# Reshaping a nanobody's interface with a PqqD family protein

The starting design was a nanobody modelled against the strands of a PqqD family protein from Altererythrobacter.

Target sequence: MNAIIKQQADLIETQVDDELVIVSLVNGEFYSLKDTGLAIWQAIDGTRDEASLISTLASKCGAPEVEIAEDVQTFLSDLELNGFIKSR

Starting nanobody: DVQLQASGGGSVQAGGSLRLSCVASQNILDEYVMGWYRQVPGSQRERVALIFLDNTLYAGSVEGRFTISRDNAKNSIYLQMNNLKPEDSAVYYCRAFNRSDYWGQGTQVTVSS

Computed backbone of the complex, before any changes:
Amino acid sequence: MNAIIKQQADLIETQVDDELVIVSLVNGEFYSLKDTGLAIWQAIDGTRDEASLISTLASKCGAPEVEIAEDVQTFLSDLELNGFIKSR
Amino acid sequence: DVQLQASGGGSVQAGGSLRLSCVASQNILDEYVMGWYRQVPGSQRERVALIFLDNTLYAGSVEGRFTISRDNAKNSIYLQMNNLKPEDSAVYYCRAFNRSDYWGQGTQVTVSS
Repeated sequence: MNAIIKQQADLIETQVDDELVIVSLVNGEFYSLKDTGLAIWQAIDGTRDEASLISTLASKCGAPEVEIAEDVQTFLSDLELNGFIKSR
Repeated sequence: DVQLQASGGGSVQAGGSLRLSCVASQNILDEYVMGWYRQVPGSQRERVALIFLDNTLYAGSVEGRFTISRDNAKNSIYLQMNNLKPEDSAVYYCRAFNRSDYWGQGTQVTVSS
């Protein structure tokens, strides 16, 4: 597994209150992140692969990896489908 | 630099309408996310509405009552505010951002009950 990286050239981020709004520069659509989705997005720092990301988030949440792995994997798949991340 | 000039604020009774305008000094509407934010004293600015190309995003508290629009030929965006409530009273700011971030001066909206 290669590190997960944000496609910064293809998006704009703006944070208001407890939400982060991501705007796709490819298709102009808005995506709103808060709570769990925001925490996952914030943990993507360009150095973590999927397994490392799940481990880091589980540790920060005080939860077993098995409890969060599927949700994290599903969310990463959605981000990749929308062009916001790639694996290296 | 981009300069943003907001106008159209004023006083209105609850249930009334106002239309805000924001004119950019340059042709930027296809390169910048444009939007409206509002602030009451003692609070942080809150997002009201954003527009980029043909896509819009609204705060839940204003959805169905406010409409953001743009006129690229006039380098302008607008906020049509209908069914105004006292809690909509604030200074409204126009914003243009991508990697650069520009704010207009505010225009005061006051809604009386």

With each chain numbered sequentially, the nanobody's Val33 (CDR1) and Leu50, Phe52 and Leu57 (CDR2) covered a hydrophobic patch formed by target Val21, Val23, Leu25 and Phe30. Its Asn55 hydrogen-bonded to the adjoining backbone, while CDR3 lay against target Ile12 and Thr14. All structures and outcomes here come from prediction, not measurement. Each step began from the reference, meaning the best design so far, and every replacement was in the nanobody.

## Step 1: I51L and N55Y

In CDR2, Ile51 grazed target Phe30, and Asn55 hydrogen-bonded to the backbone of target Asn27 and Gly28. The variant was far less likely to bind, by the model, and was dropped. It could not be placed reliably, perhaps because tyrosine could not reproduce asparagine's short-range bonds.

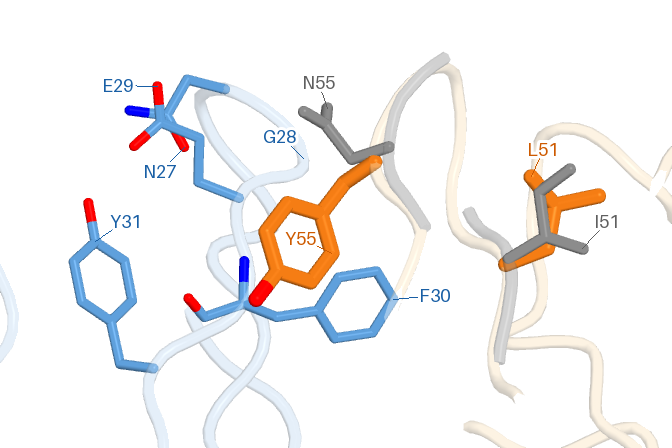
N55Y and I51L overlaid on the earlier pose near target Asn27 to Tyr31, with old side chains gray, new ones orange and target residues blue. Dashes in these pictures mark polar contacts in a single prediction; only those that persist from model to model count as bonds in the text.

## Step 2: V33M and L50I

Val33 rested on target Val23 and Phe30, and Leu50 on the same ring. Predicted affinity rose sharply, and this became the reference. Both new side chains touched only target Phe30, while framework Gln44 and Arg45 gained contacts along target Val16 to Asp18. A small shift in seating may explain the gain, which could not be assigned to either replacement.

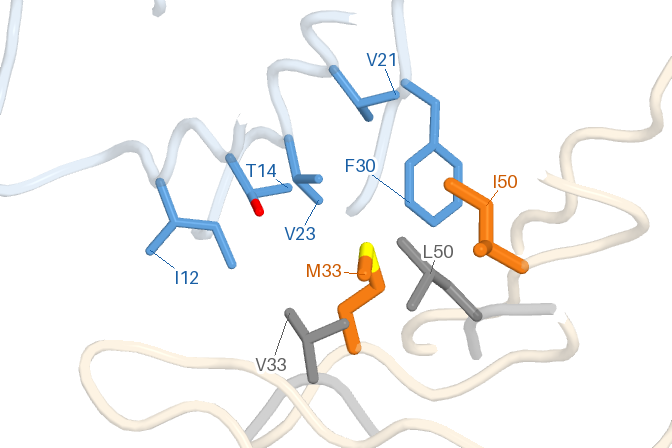
V33M and L50I beside target Val21, Val23 and Phe30.

## Step 3: I50F, I51V and L57Y

Ile50 and Leu57 pressed against target Phe30, which Ile51 only brushed. The variant was expected to be a much weaker binder and was discarded. No dependable pose emerged; two added rings may have crowded the target's phenylalanine.

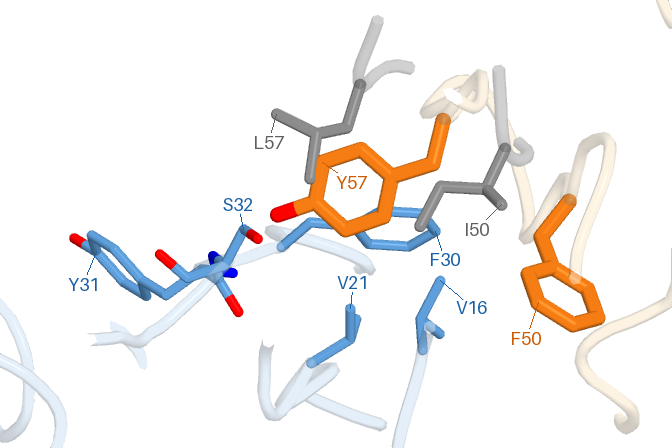
L57Y and I50F near target Val21, Phe30 and Ser32.

## Step 4: N55F and R99F

Both original residues hydrogen-bonded to target backbone, Asn55 at Asn27 and Gly28, and CDR3's Arg99 at Gln8 and Leu11. The pair was predicted to be very harmful, so the reference stood. The binding position became uncertain, plausibly because phenylalanine side chains cannot supply such bonds.

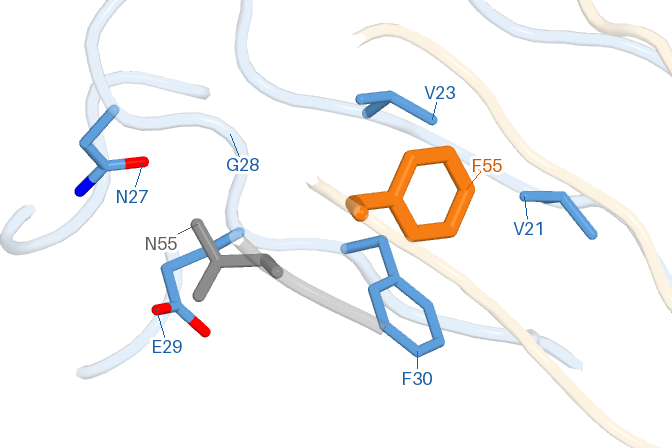
N55F beside target Asn27, Gly28 and Phe30.

## Step 5: I50L and F52Y

Ile50 touched target Phe30, and Phe52 spanned target Val23, Leu25, Gly28 and Phe30. These replacements were expected to enhance affinity and were carried forward. Tyr52 kept the ring's contacts, the restored Leu50 added target Val21, and Met33 reached target Val23. Fuller coverage of the hydrophobic patch probably helped.

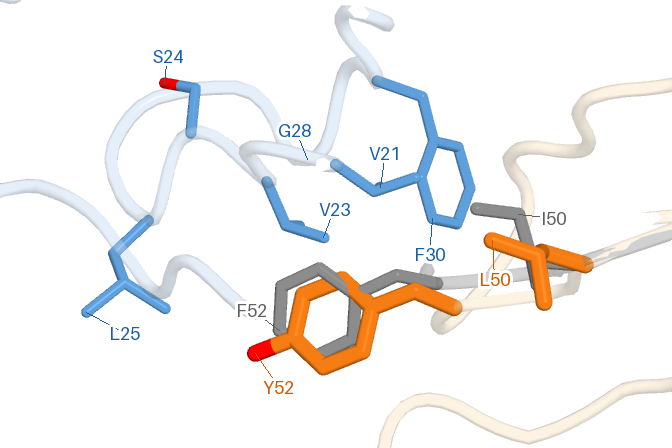
F52Y and I50L against target Val21, Val23, Leu25 and Phe30.

## Step 6: R95F and N98R

In CDR3, Arg95 hydrogen-bonded to target Thr14, and Asn98 scarcely reached target Ile12. Predicted affinity hardly moved, leaving the reference in place. Phe95 lay on target Thr14 and Val16, Arg98 on target Ile12, and Met33 added target Thr14 and Val21. The extra packing may have offset the lost bond.

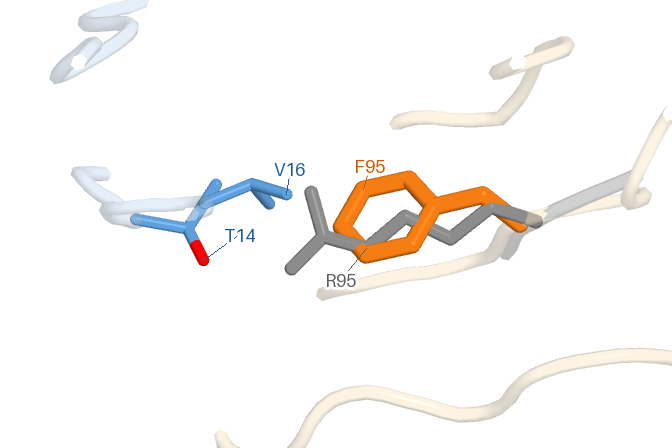
R95F beside target Thr14 and Val16.

## Step 7: N55R and F97L

Asn55 held the backbone of target Asn27 and Gly28, while CDR3's Phe97 covered target Ile12, Glu13 and Thr14. Predicted affinity fell steeply, and neither replacement was kept. Arg55 formed a salt bridge with target Glu29 but lost the backbone bonds, and Leu97 reached only target Ile12. Framework contacts with target Val16 and Asp17 were also lost. The new charge pair apparently could not compensate.

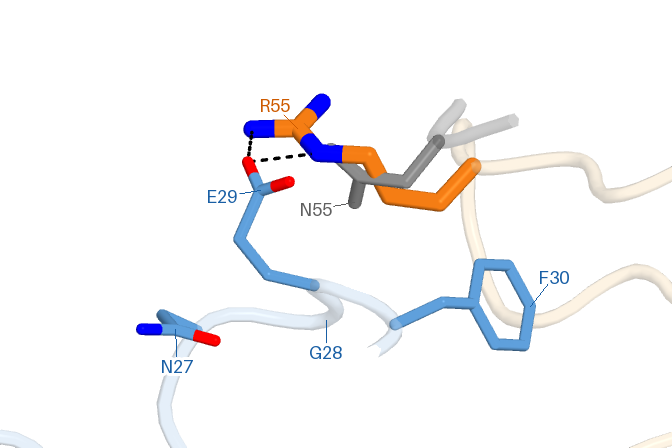
N55R near target Asn27, Gly28, Glu29 and Phe30.

## Step 8: F97Y and N98F

Phe97 lay along target Ile12 to Thr14, with Asn98 at the edge of that stretch. The model made this variant far less likely to bind, and it was set aside. Tyr97 hydrogen-bonded to the backbone of target Glu13, and Phe98 met target Ile12 and Leu25. However, Gln44 and Arg45 lost contacts at target Val16 and Asp17, suggesting that local gains disturbed the framework's fit.

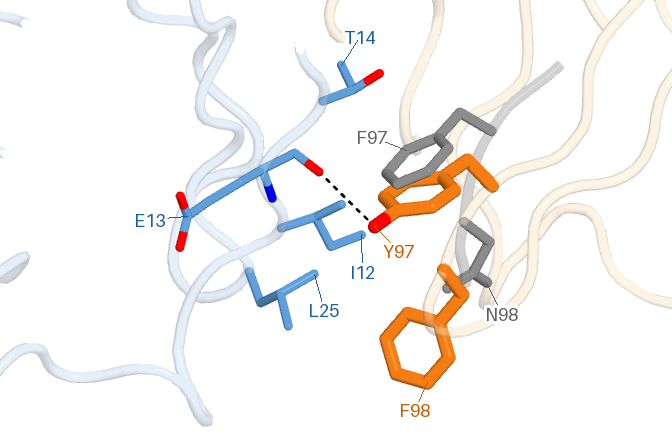
F97Y and N98F against target Ile12 to Thr14 and Leu25.

## Step 9: N98R and R99E

Asn98 skimmed target Ile12, and Arg99 by now had no lasting target contact. The pair was predicted to be harmless but offered no advantage, so the reference remained. Arg98 leaned on target Ile12, and Glu99 stayed free of the target, which probably explains why charge reversal was tolerated.

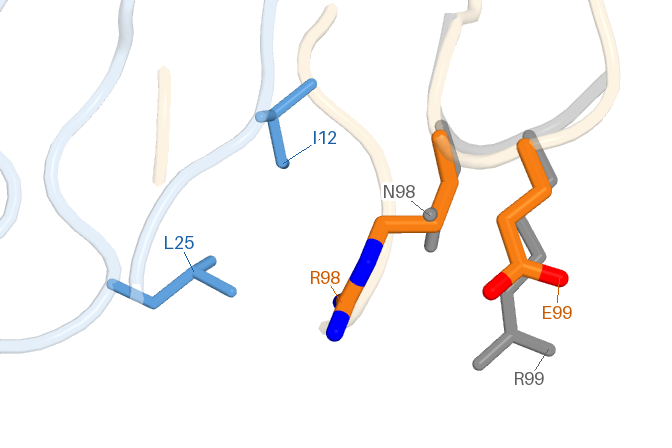
N98R and R99E with target Ile12 and Leu25.

## Step 10: Y52K and L57M

Tyr52 covered the hydrophobic patch, and Leu57 touched target Phe30. The replacements were expected to reduce affinity greatly and were rejected. Lys52 retained the same neighbours and Met57 added target Val21 and Ser32, but Gln44 and Arg45 lost contacts at target Val16 and Asp17. Putting a charge against a nonpolar surface may also have been costly.

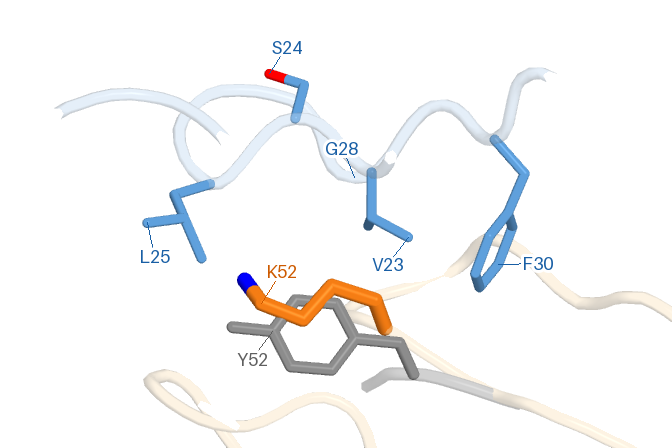
Y52K over target Val23, Leu25, Gly28 and Phe30.

## Step 11: I51M and R95N

Ile51 had marginal contact with target Phe30, and Arg95 bonded to target Thr14. Binding became much less likely, by the model, and the reference was retained. Without a trustworthy pose, contacts could not explain the loss.

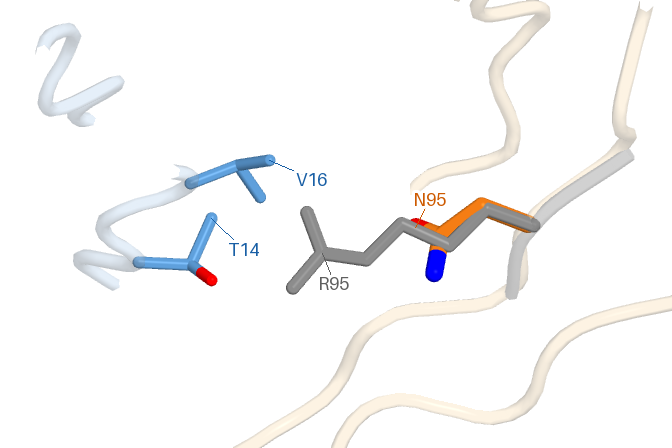
R95N overlaid on the earlier pose beside target Thr14 and Val16.

## Step 12: I51A and F97Y

Ile51 brushed target Phe30, while Phe97 rested on target Ile12 to Thr14. Predicted affinity was essentially unchanged, and the reference stayed. Ala51 remained peripheral, and Tyr97 again bonded to the backbone of target Glu13. Tyrosine's acceptance here pointed toward N98F as the difficulty in step 8, without proving it.

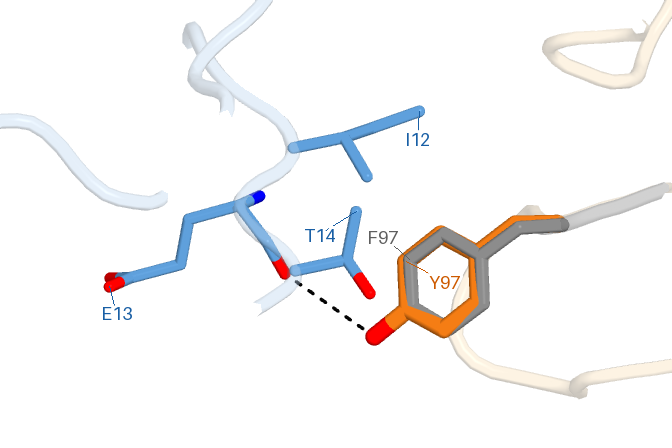
F97Y beside target Ile12, Glu13 and Thr14.

## Step 13: I51P and F97Y

The same residues were replaced, Ile51 near target Phe30 and Phe97 on target Ile12 to Thr14. A far weaker binder was expected, and the variant, which had no reliable pose, was dropped. Only proline distinguished it from step 12. Lacking a backbone NH, proline probably distorted the strand supporting Leu50 and Tyr52.

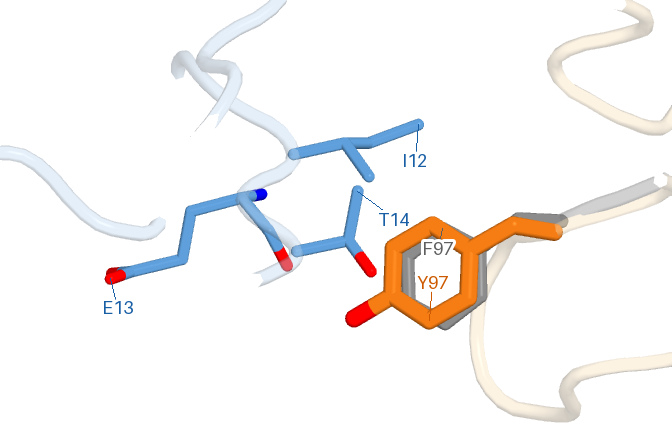
F97Y overlaid on the earlier pose at target Ile12 to Thr14.

## Step 14: R95F, N98R and R99E

Arg95 bonded to target Thr14, Asn98 grazed target Ile12, and Arg99 had no regular partner. The combination was predicted to be neutral and was not adopted. Its contacts matched those of step 6, again suggesting that the charge at nanobody position 99 mattered little.

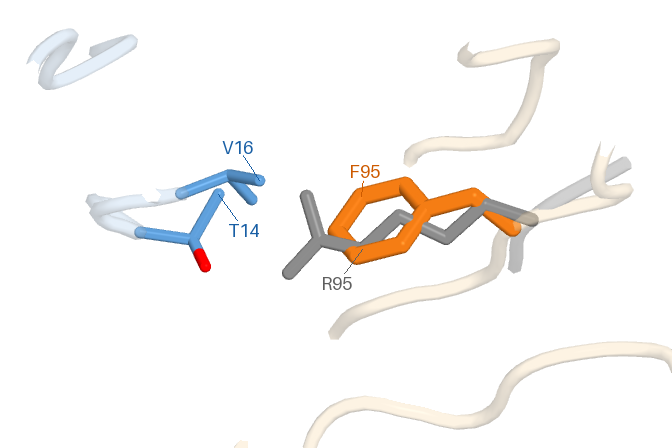
R95F against target Thr14 and Val16.

## Step 15: I51K and T56L

Ile51 and Thr56, both in CDR2, only just reached target Phe30. Predicted affinity fell, so the reference held. Both new residues stayed marginal, but Met33 lost target Val23, hinting at an indirect disturbance of the patch.

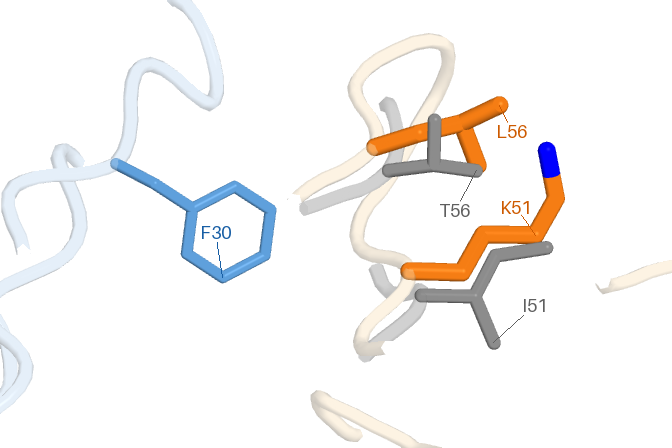
I51K and T56L near target Phe30.

## Step 16: Y52R, N55I and F97M

Tyr52 sat on the hydrophobic patch, Asn55 bonded to the neighbouring target backbone, and Phe97 covered target Ile12 to Thr14. Together the replacements were predicted to be severely harmful and were discarded. No convincing pose remained, possibly because two rings and a hydrogen-bonding anchor disappeared at once.

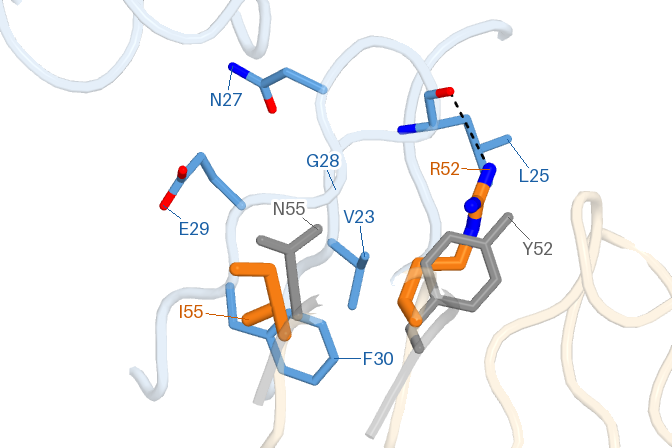
Y52R and N55I near target Val23, Leu25, Gly28 and Phe30.

## Step 17: R95Q and F97D

Arg95 and Phe97 met at target Thr14, the ring extending to target Ile12. Predicted affinity dropped heavily, and the reference was kept. Gln95 made no stable contact, Asp97 touched only target Ile12, and framework Tyr37 and Arg45 left target Val16. Smaller polar side chains probably covered this partly hydrophobic strand poorly.

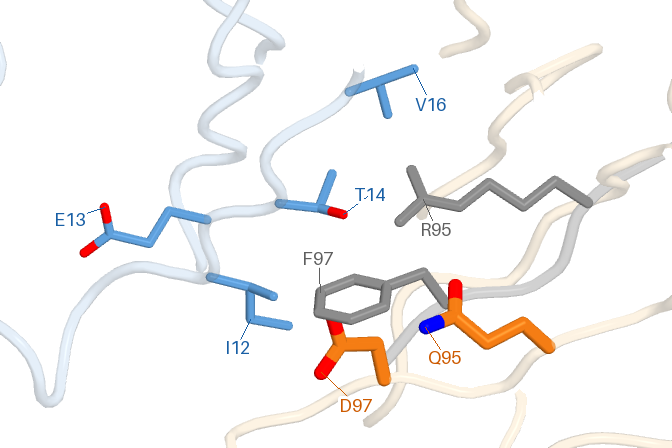
F97D and R95Q beside target Ile12, Thr14 and Val16.

## Step 18: M33V, R95F and N98R

Met33 touched target Val23 and Phe30, Arg95 bonded to target Thr14, and Asn98 skimmed target Ile12. The variant was expected to be a stronger binder and became the reference. Val33 kept methionine's partners, Phe95 covered target Thr14 and Val16, and Arg98 met target Ile12. The nanobody's Asp101 now hydrogen-bonded to target Thr14. Only M33V separated this design from step 6, so valine made the difference in this setting, perhaps by leaving room for Phe95.

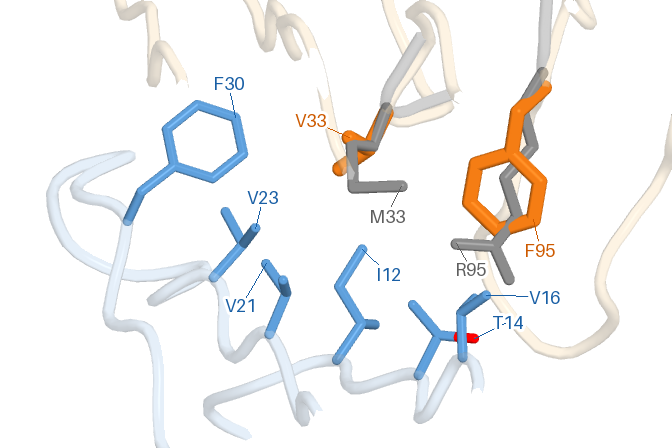
M33V and R95F against target Thr14, Val16, Val23 and Phe30.

## The resulting design and what the predictions favor

The design from step 18 was the best overall, and far more likely to bind than the start, by the model. It carried F52Y, R95F and N98R, with positions 33 and 50 back at their original residues.

Final nanobody: DVQLQASGGGSVQAGGSLRLSCVASQNILDEYVMGWYRQVPGSQRERVALIYLDNTLYAGSVEGRFTISRDNAKNSIYLQMNNLKPEDSAVYYCFAFRRSDYWGQGTQVTVSS

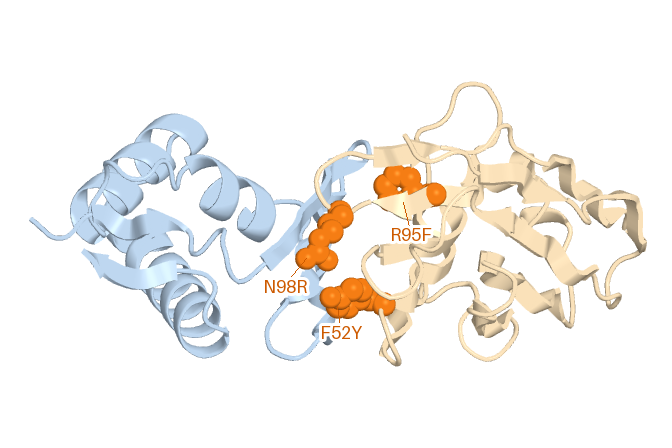
The final complex, with the target pale blue, the nanobody pale orange and side chains differing from the start as orange spheres.

The predictions favored hydrophobic cover for target Val21, Val23 and Phe30, supplied by aliphatic Val33, Leu50 and Leu57 and aromatic Tyr52. Beside these, compact Asn55 bonded to the backbone of target Gly28. Along target Ile12 to Val16, they favored a ring at nanobody position 97, with Phe95 and Arg98 when accompanied by Val33. The framework extended the interface: Tyr37 and Trp103 lay on target Val16, and Arg45 and Arg47 formed salt bridges with target Asp17 and Glu19, respectively.

In the nanobody, the predictions argued against proline at position 51 and, less certainly because replacements came together, against losing Asn55, removing the rings at 52 or 97, or adding rings at 50, 57 or 98. New local contacts did not raise predicted affinity when the framework lost its hold around target Val16 and Asp17.